Scientist: The target is an AbrB/MazE/SpoVT family DNA-binding domain-containing protein from Microbacterium, and the binder is a nanobody.

The target sequence, possibly a single domain, is: MSGLLVHGPRMIGARRQLSIPRRVLVSAGIEVPGRVRFEVAEGVVCVRRAEEGEEGAQMVSKVGQLVTPPWVMQTLGVGVGGAIYARPRADAVVEVLAGSRLQFELEGAA

The starting nanobody is: QVQLQESGGGLVQAGGSLRLSCTYSGQDFEINIFGWFRQAPGKERETVATIIGAEGFTQYADAVKGRFTISRDNAKDTVYLEMNSLKPEDTAVYYCASRSLSYGYTVSTNWGQGTQVTVSS

Where is the site?

Colleague: It spans the target's N-terminal loop, strands around Val44, Arg87 and Val96, and the C-terminal stretch around Phe104. Numbering is sequential along each chain, without an antibody scheme. All structures here are models, and the binding effects estimated from them await experimental testing.

Scientist: In the first round, would p.Arg99Asn + p.Leu101Val be preferred over the starting nanobody?

Colleague: No, the start is predicted to bind far better and remains the parent sequence. In CDR3, Arg99 lies against target Phe104 and hydrogen-bonds to the target's Gln103 backbone, while Leu101 rests on target Arg87 and Leu102. Shorter side chains may fall out of reach, but the variant cannot be placed reliably.

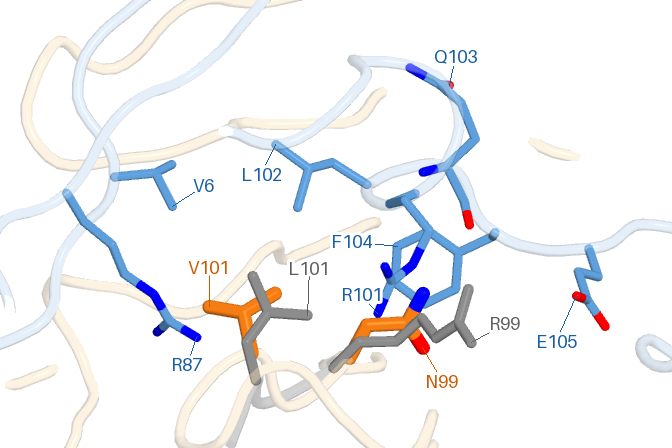
Binder p.Arg99Asn + p.Leu101Val is overlaid on the parent pose, with old side chains gray, new ones orange, and target residues, including Arg87 and Phe104, blue. Each close-up shows one of several predicted models, with close polar atoms joined by dashes; the text follows the consensus of the predictions, so the two can differ.

Scientist: Does p.Ser98Pro + p.Gly104Thr leave affinity intact?

Colleague: No, predicted affinity drops sharply. Binder Ser98 and Gly104 only graze target Phe104 and Val44, respectively. Both mutations restrict the backbone and might distort CDR3, though there is no dependable model of this complex to confirm that.

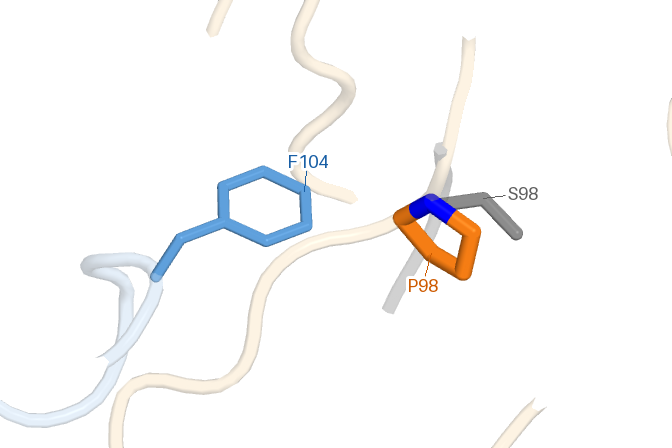
Binder p.Ser98Pro is overlaid on the parent pose near target Phe104.

Scientist: Frankly, is p.Phe29Tyr + p.Ile33Ala bad news for binding?

Colleague: No, good news: predicted binding rises, and both CDR1 mutations enter the parent sequence. Tyr29 settles against target Leu4, where Phe29 had no consistent partner. Ala33 gives up most of isoleucine's contact with target Leu102 and Phe104. Binder Asn32 and Arg99 now meet target Leu102 as binder Leu101 leaves it, and binder Val107 reaches target Arg101. Alanine may let its neighbors repack, but neither mutation can be credited alone.

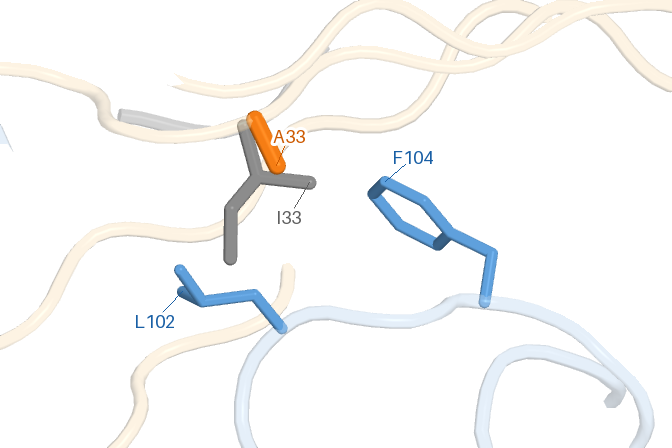
Binder p.Ile33Ala is shown with target Leu102 and Phe104.

Scientist: Would p.Gly53Trp + p.Ser98Glu be preferred for engaging the target?

Colleague: No, the parent sequence is expected to bind far better. Binder Gly53, in CDR2, skims target Val6, and binder Ser98 skims target Phe104. A large ring and a charge may fit poorly beside these hydrophobic residues, although the variant's placement is uncertain.

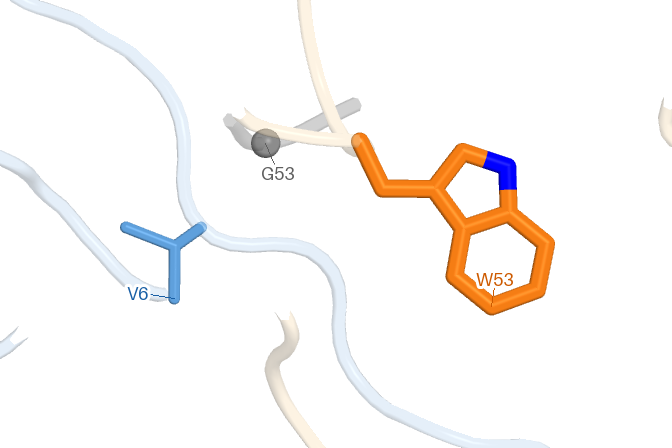
Binder p.Gly53Trp is shown with target Val6.

Scientist: Does affinity hold with p.Gly53Asp + p.Tyr105Arg?

Colleague: No, modeled affinity falls steeply. In CDR3, Tyr105 nestles among target Val44, Leu76, Val96, Leu97 and Arg101, hydrogen-bonding to the target's Val45 and Val96 backbones. Arginine loses most of this and brings a positive charge near target Arg101. Binder Asp53 reaches target His7, Gly8 and Tyr85, but binder Asn32 and Glu55 lose hydrogen bonds to target Val6 and His7, respectively. Either mutation could be costly.

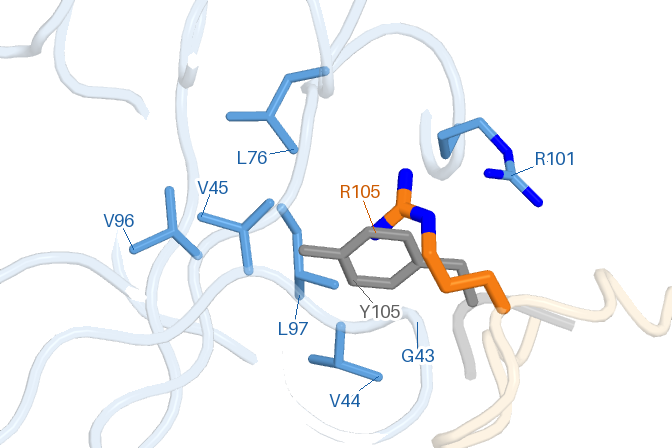
Binder p.Tyr105Arg is shown with target Val44, Val45, Val96 and Arg101.

Scientist: Is p.Glu30Arg bad news?

Colleague: No, the prediction is about neutral, and the parent sequence stays. Binder Glu30 leans on target Leu4 and Leu5; arginine keeps only Leu4. Binder Tyr105 also loses its bond to target Val45. Charge probably matters little here because neither side chain forms a salt bridge with the target.

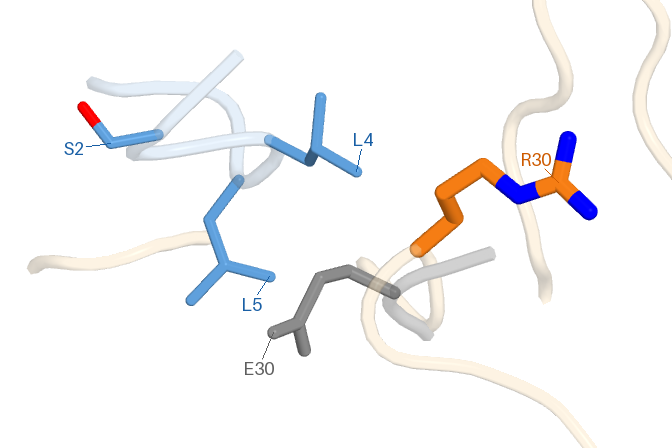
Binder p.Glu30Arg is shown with target Ser2, Leu4 and Leu5.

Scientist: Would p.Tyr29Ser + p.Phe57Ala be preferred over the parent sequence?

Colleague: No, the parent sequence is predicted to bind better. Binder Tyr29 covers target Leu4, and Phe57 in CDR2 covers target Pro9; their small replacements hardly reach either. Aromatic rings pair well with proline and leucine, so lost hydrophobic contact is a plausible cause.

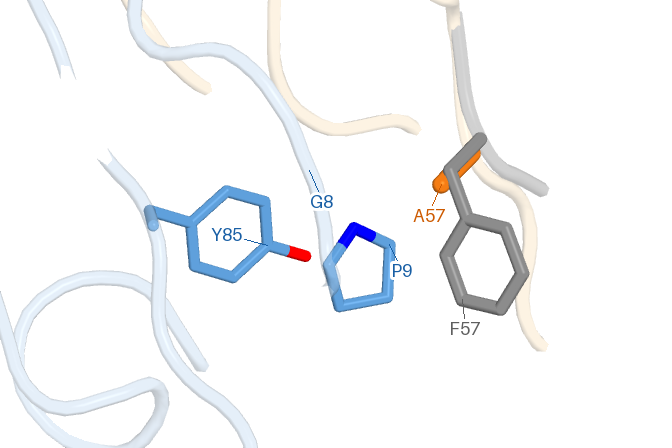
Binder p.Phe57Ala is shown with target Gly8, Pro9 and Tyr85.

Scientist: Does p.Tyr29Val + p.Asn32Ile preserve affinity?

Colleague: No, computed affinity drops. Binder Asn32 hydrogen-bonds to the backbone of target Leu4 and Val6. Isoleucine still touches target Val6 and Leu102, but its side chain cannot make those bonds, and binder Val29 loses target Leu4. The nanobody shifts and its CDR3 contacts rearrange, suggesting that CDR1 helps position it.

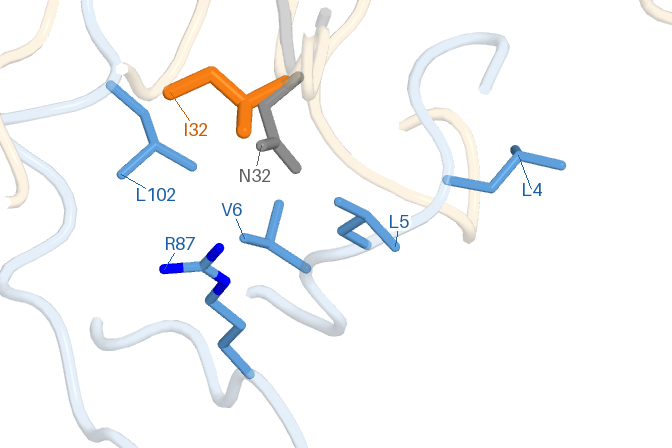
Binder p.Asn32Ile is shown with target Leu4, Leu5, Val6 and Leu102.

Scientist: Plainly, does p.Thr50Ser hurt binding?

Colleague: No, predicted binding improves, and Ser50 joins the parent sequence. Removing threonine's methyl group leaves this CDR2 position only brushing target Phe104, which it previously pressed against. Binder Arg99 gains a hydrogen bond to the target's Leu102 backbone, while binder Tyr105 loses its bond to target Val45. Extra room may help the target's C-terminal stretch settle.

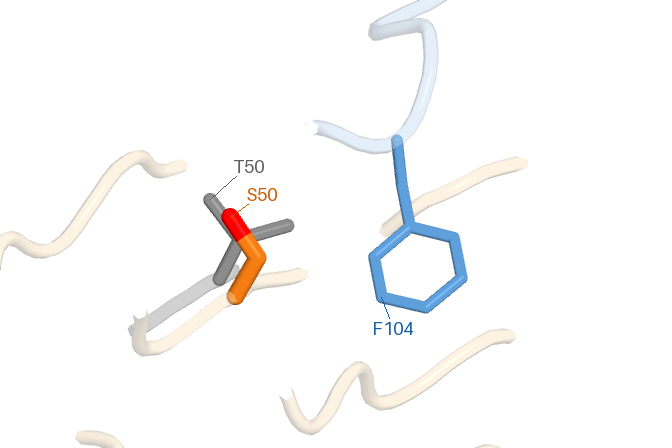
Binder p.Thr50Ser is shown with target Phe104.

Scientist: Would p.Gly53Pro + p.Glu55Leu be the preferred binder?

Colleague: No, the prediction strongly favors the parent sequence. Binder Glu55 hydrogen-bonds to target His7 and the Gly8 backbone, and forms a salt bridge with target Arg23. Leucine's side chain can do none of that, and proline may bend CDR2 where glycine skirts target Leu5 and Val6. Without a trustworthy pose for the variant, both explanations are tentative.

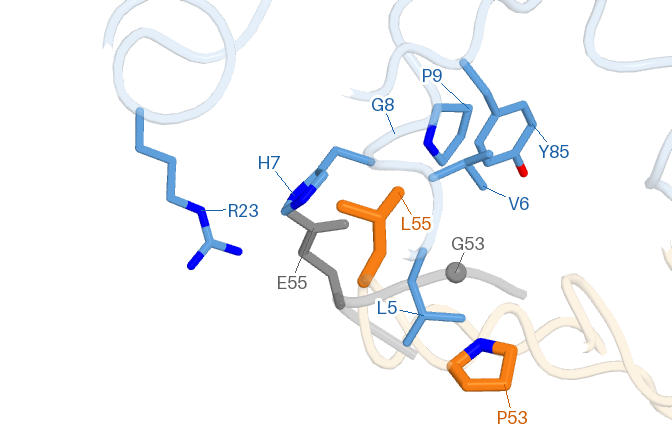
Binder p.Gly53Pro + p.Glu55Leu is overlaid on the parent pose near target Val6, His7, Gly8 and Arg23.

Scientist: Is affinity intact after p.Ser50Asp + p.Leu101Tyr?

Colleague: No, it is expected to drop. Binder Asp50 gains a hydrogen bond to the target's Phe104 backbone. Binder Tyr101 keeps leucine's contacts with target Arg87 and Leu97, reaches target Val6, and hydrogen-bonds to target Arg87 and Glu95, while binder Glu30 loses target Leu5. These mostly added contacts do not explain the drop. Stripping water from aspartate beside a hydrophobic ring might outweigh them.

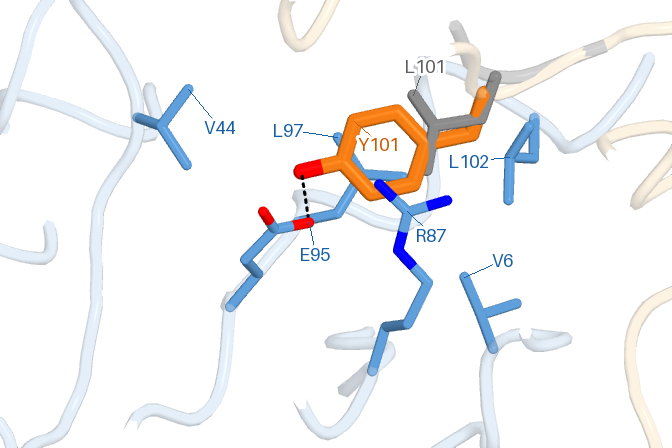
Binder p.Leu101Tyr is shown with target Val6, Arg87, Glu95 and Leu97.

Scientist: Is p.Asp28Thr + p.Ser102Gly bad news for binding?

Colleague: No, good news: modeled binding rises, and both are carried forward. Binder Ser102 only grazed target Arg87, which now hydrogen-bonds to the backbones of binder Leu101 and Gly102. Binder Tyr105 regains its bond to target Val45, though binder Glu30 leaves target Leu5. Glycine may help CDR3 fit. Binder position 28 has no persistent target contact either way, but could contribute indirectly.

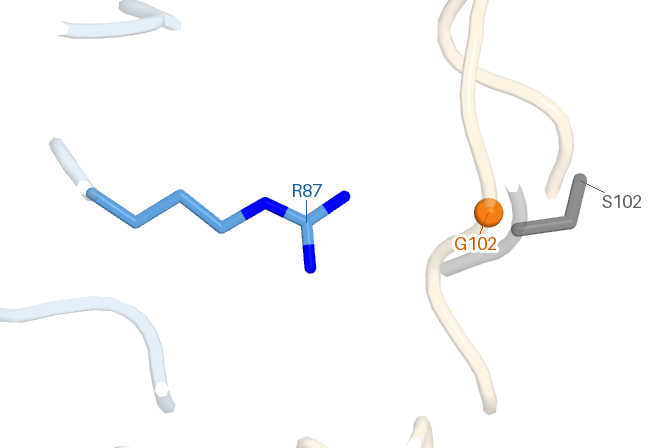
Binder p.Ser102Gly is shown with target Arg87.

Scientist: Would p.Tyr29Asp be preferred in this round?

Colleague: No, neither is predicted to bind noticeably better, so Tyr29 stays. By now it only brushes target Gly3, and aspartate only brushes target Ser2 and Leu4, so there seems little to lose.

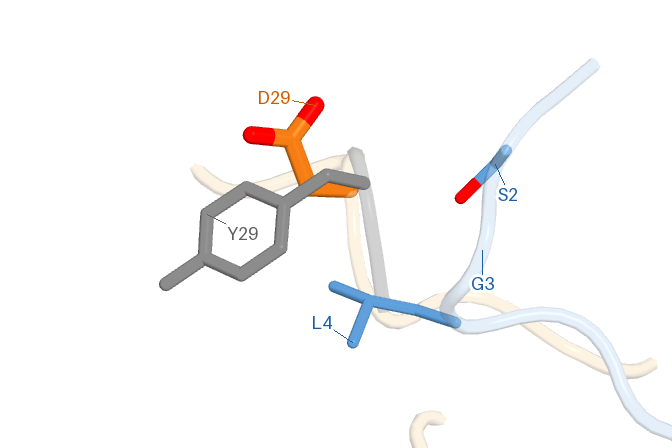
Binder p.Tyr29Asp is shown with target Ser2, Gly3 and Leu4.

Scientist: Does p.Tyr29Phe + p.Gly102Ser leave affinity intact?

Colleague: No, predicted affinity drops. Binder Phe29 gains contact with target Leu4, and binder Ser102 keeps the backbone bond to target Arg87, so that bond does not require glycine. However, binder Tyr105 loses its bond to target Val45 and its contact with target Glu95. That fits glycine helping to seat CDR3, though the paired mutations leave the cause open.

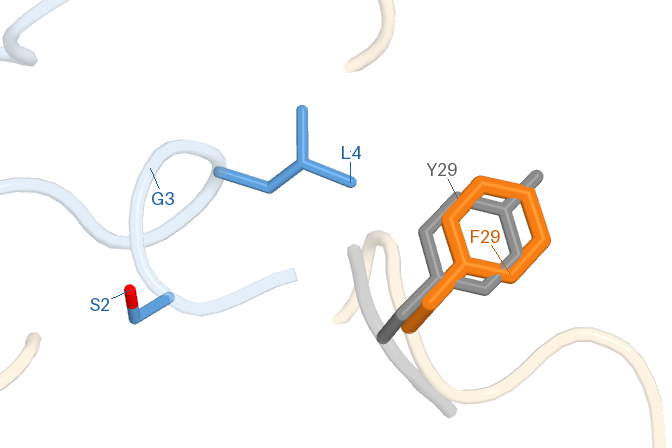
Binder p.Tyr29Phe is shown with target Ser2, Gly3 and Leu4.

Scientist: Frankly, does binding suffer with p.Phe57Tyr?

Colleague: No, computed binding is about the same, and the parent sequence stands. Either ring rests on target Pro9, which probably explains the tolerance. Binder Glu55 loses its salt bridge to target Arg23 at no evident net cost.

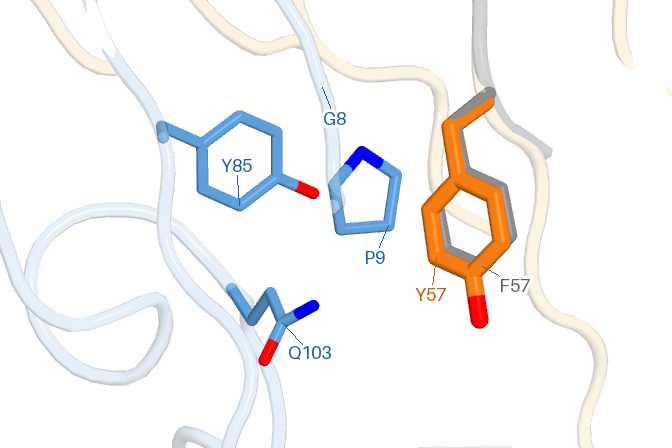
Binder p.Phe57Tyr is shown with target Gly8, Pro9, Tyr85 and Gln103.

Scientist: Would p.Gly53Leu be preferred for engaging the target?

Colleague: No, the parent sequence is predicted to bind far better. Leucine merely trades glycine's faint contact with target Val6 for one with Leu5. Around it, binder Ala54 loses its backbone pairing with target Val6, binder Asn32 stops resting on that valine, and binder Glu55 loses its bond to target His7. Glu55's new salt bridge to target Arg10 apparently cannot compensate. Glycine likely lets the two backbones approach closely.

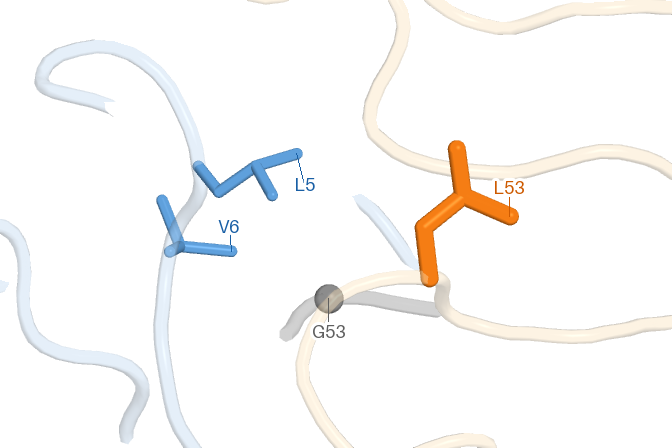
Binder p.Gly53Leu is shown with target Leu5 and Val6.

Scientist: Which design is best overall?

Colleague: The one carrying p.Asp28Thr + p.Phe29Tyr + p.Ile33Ala + p.Thr50Ser + p.Ser102Gly, which is predicted to bind far better than the start.

Its sequence is: QVQLQESGGGLVQAGGSLRLSCTYSGQTYEINAFGWFRQAPGKERETVASIIGAEGFTQYADAVKGRFTISRDNAKDTVYLEMNSLKPEDTAVYYCASRSLGYGYTVSTNWGQGTQVTVSS

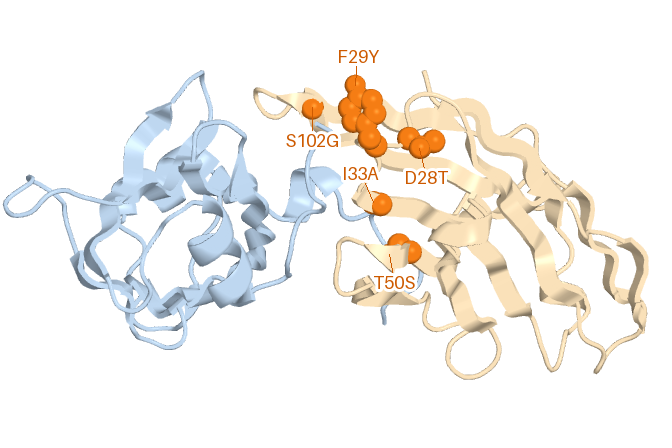
The final complex shows the target in pale blue and the binder in pale orange, with side chains that differ from the start as orange spheres.

Scientist: What does this target want from a binder?

Colleague: Along the target's N-terminal loop, the predictions favor close hydrogen bonding from binder Asn32, the Ala54 backbone and Glu55, with an aromatic ring at binder position 57 over target Pro9. They favor keeping binder Gly53: every variant replacing it fares far worse, although only leucine is tried alone.

Against the target's strands, they favor hydrophobic Leu101, flexible Gly102 and aromatic, hydrogen-bonding Tyr105 in CDR3. Around target Leu102 and Phe104, they favor retaining binder Phe37 and the long Arg99, with small, uncharged residues at binder positions 33 and 50. Of the retained mutations, only Ser50 has its benefit isolated.

Binder positions 29 and 30 each tolerate a charge change in the setting tried. The predictions disfavor variants with proline at binder positions 53 or 98, acids at 50 or 98, or arginine at 105, though all these come from paired mutations. Overall, they favor a close fit of the loops over simply adding contacts.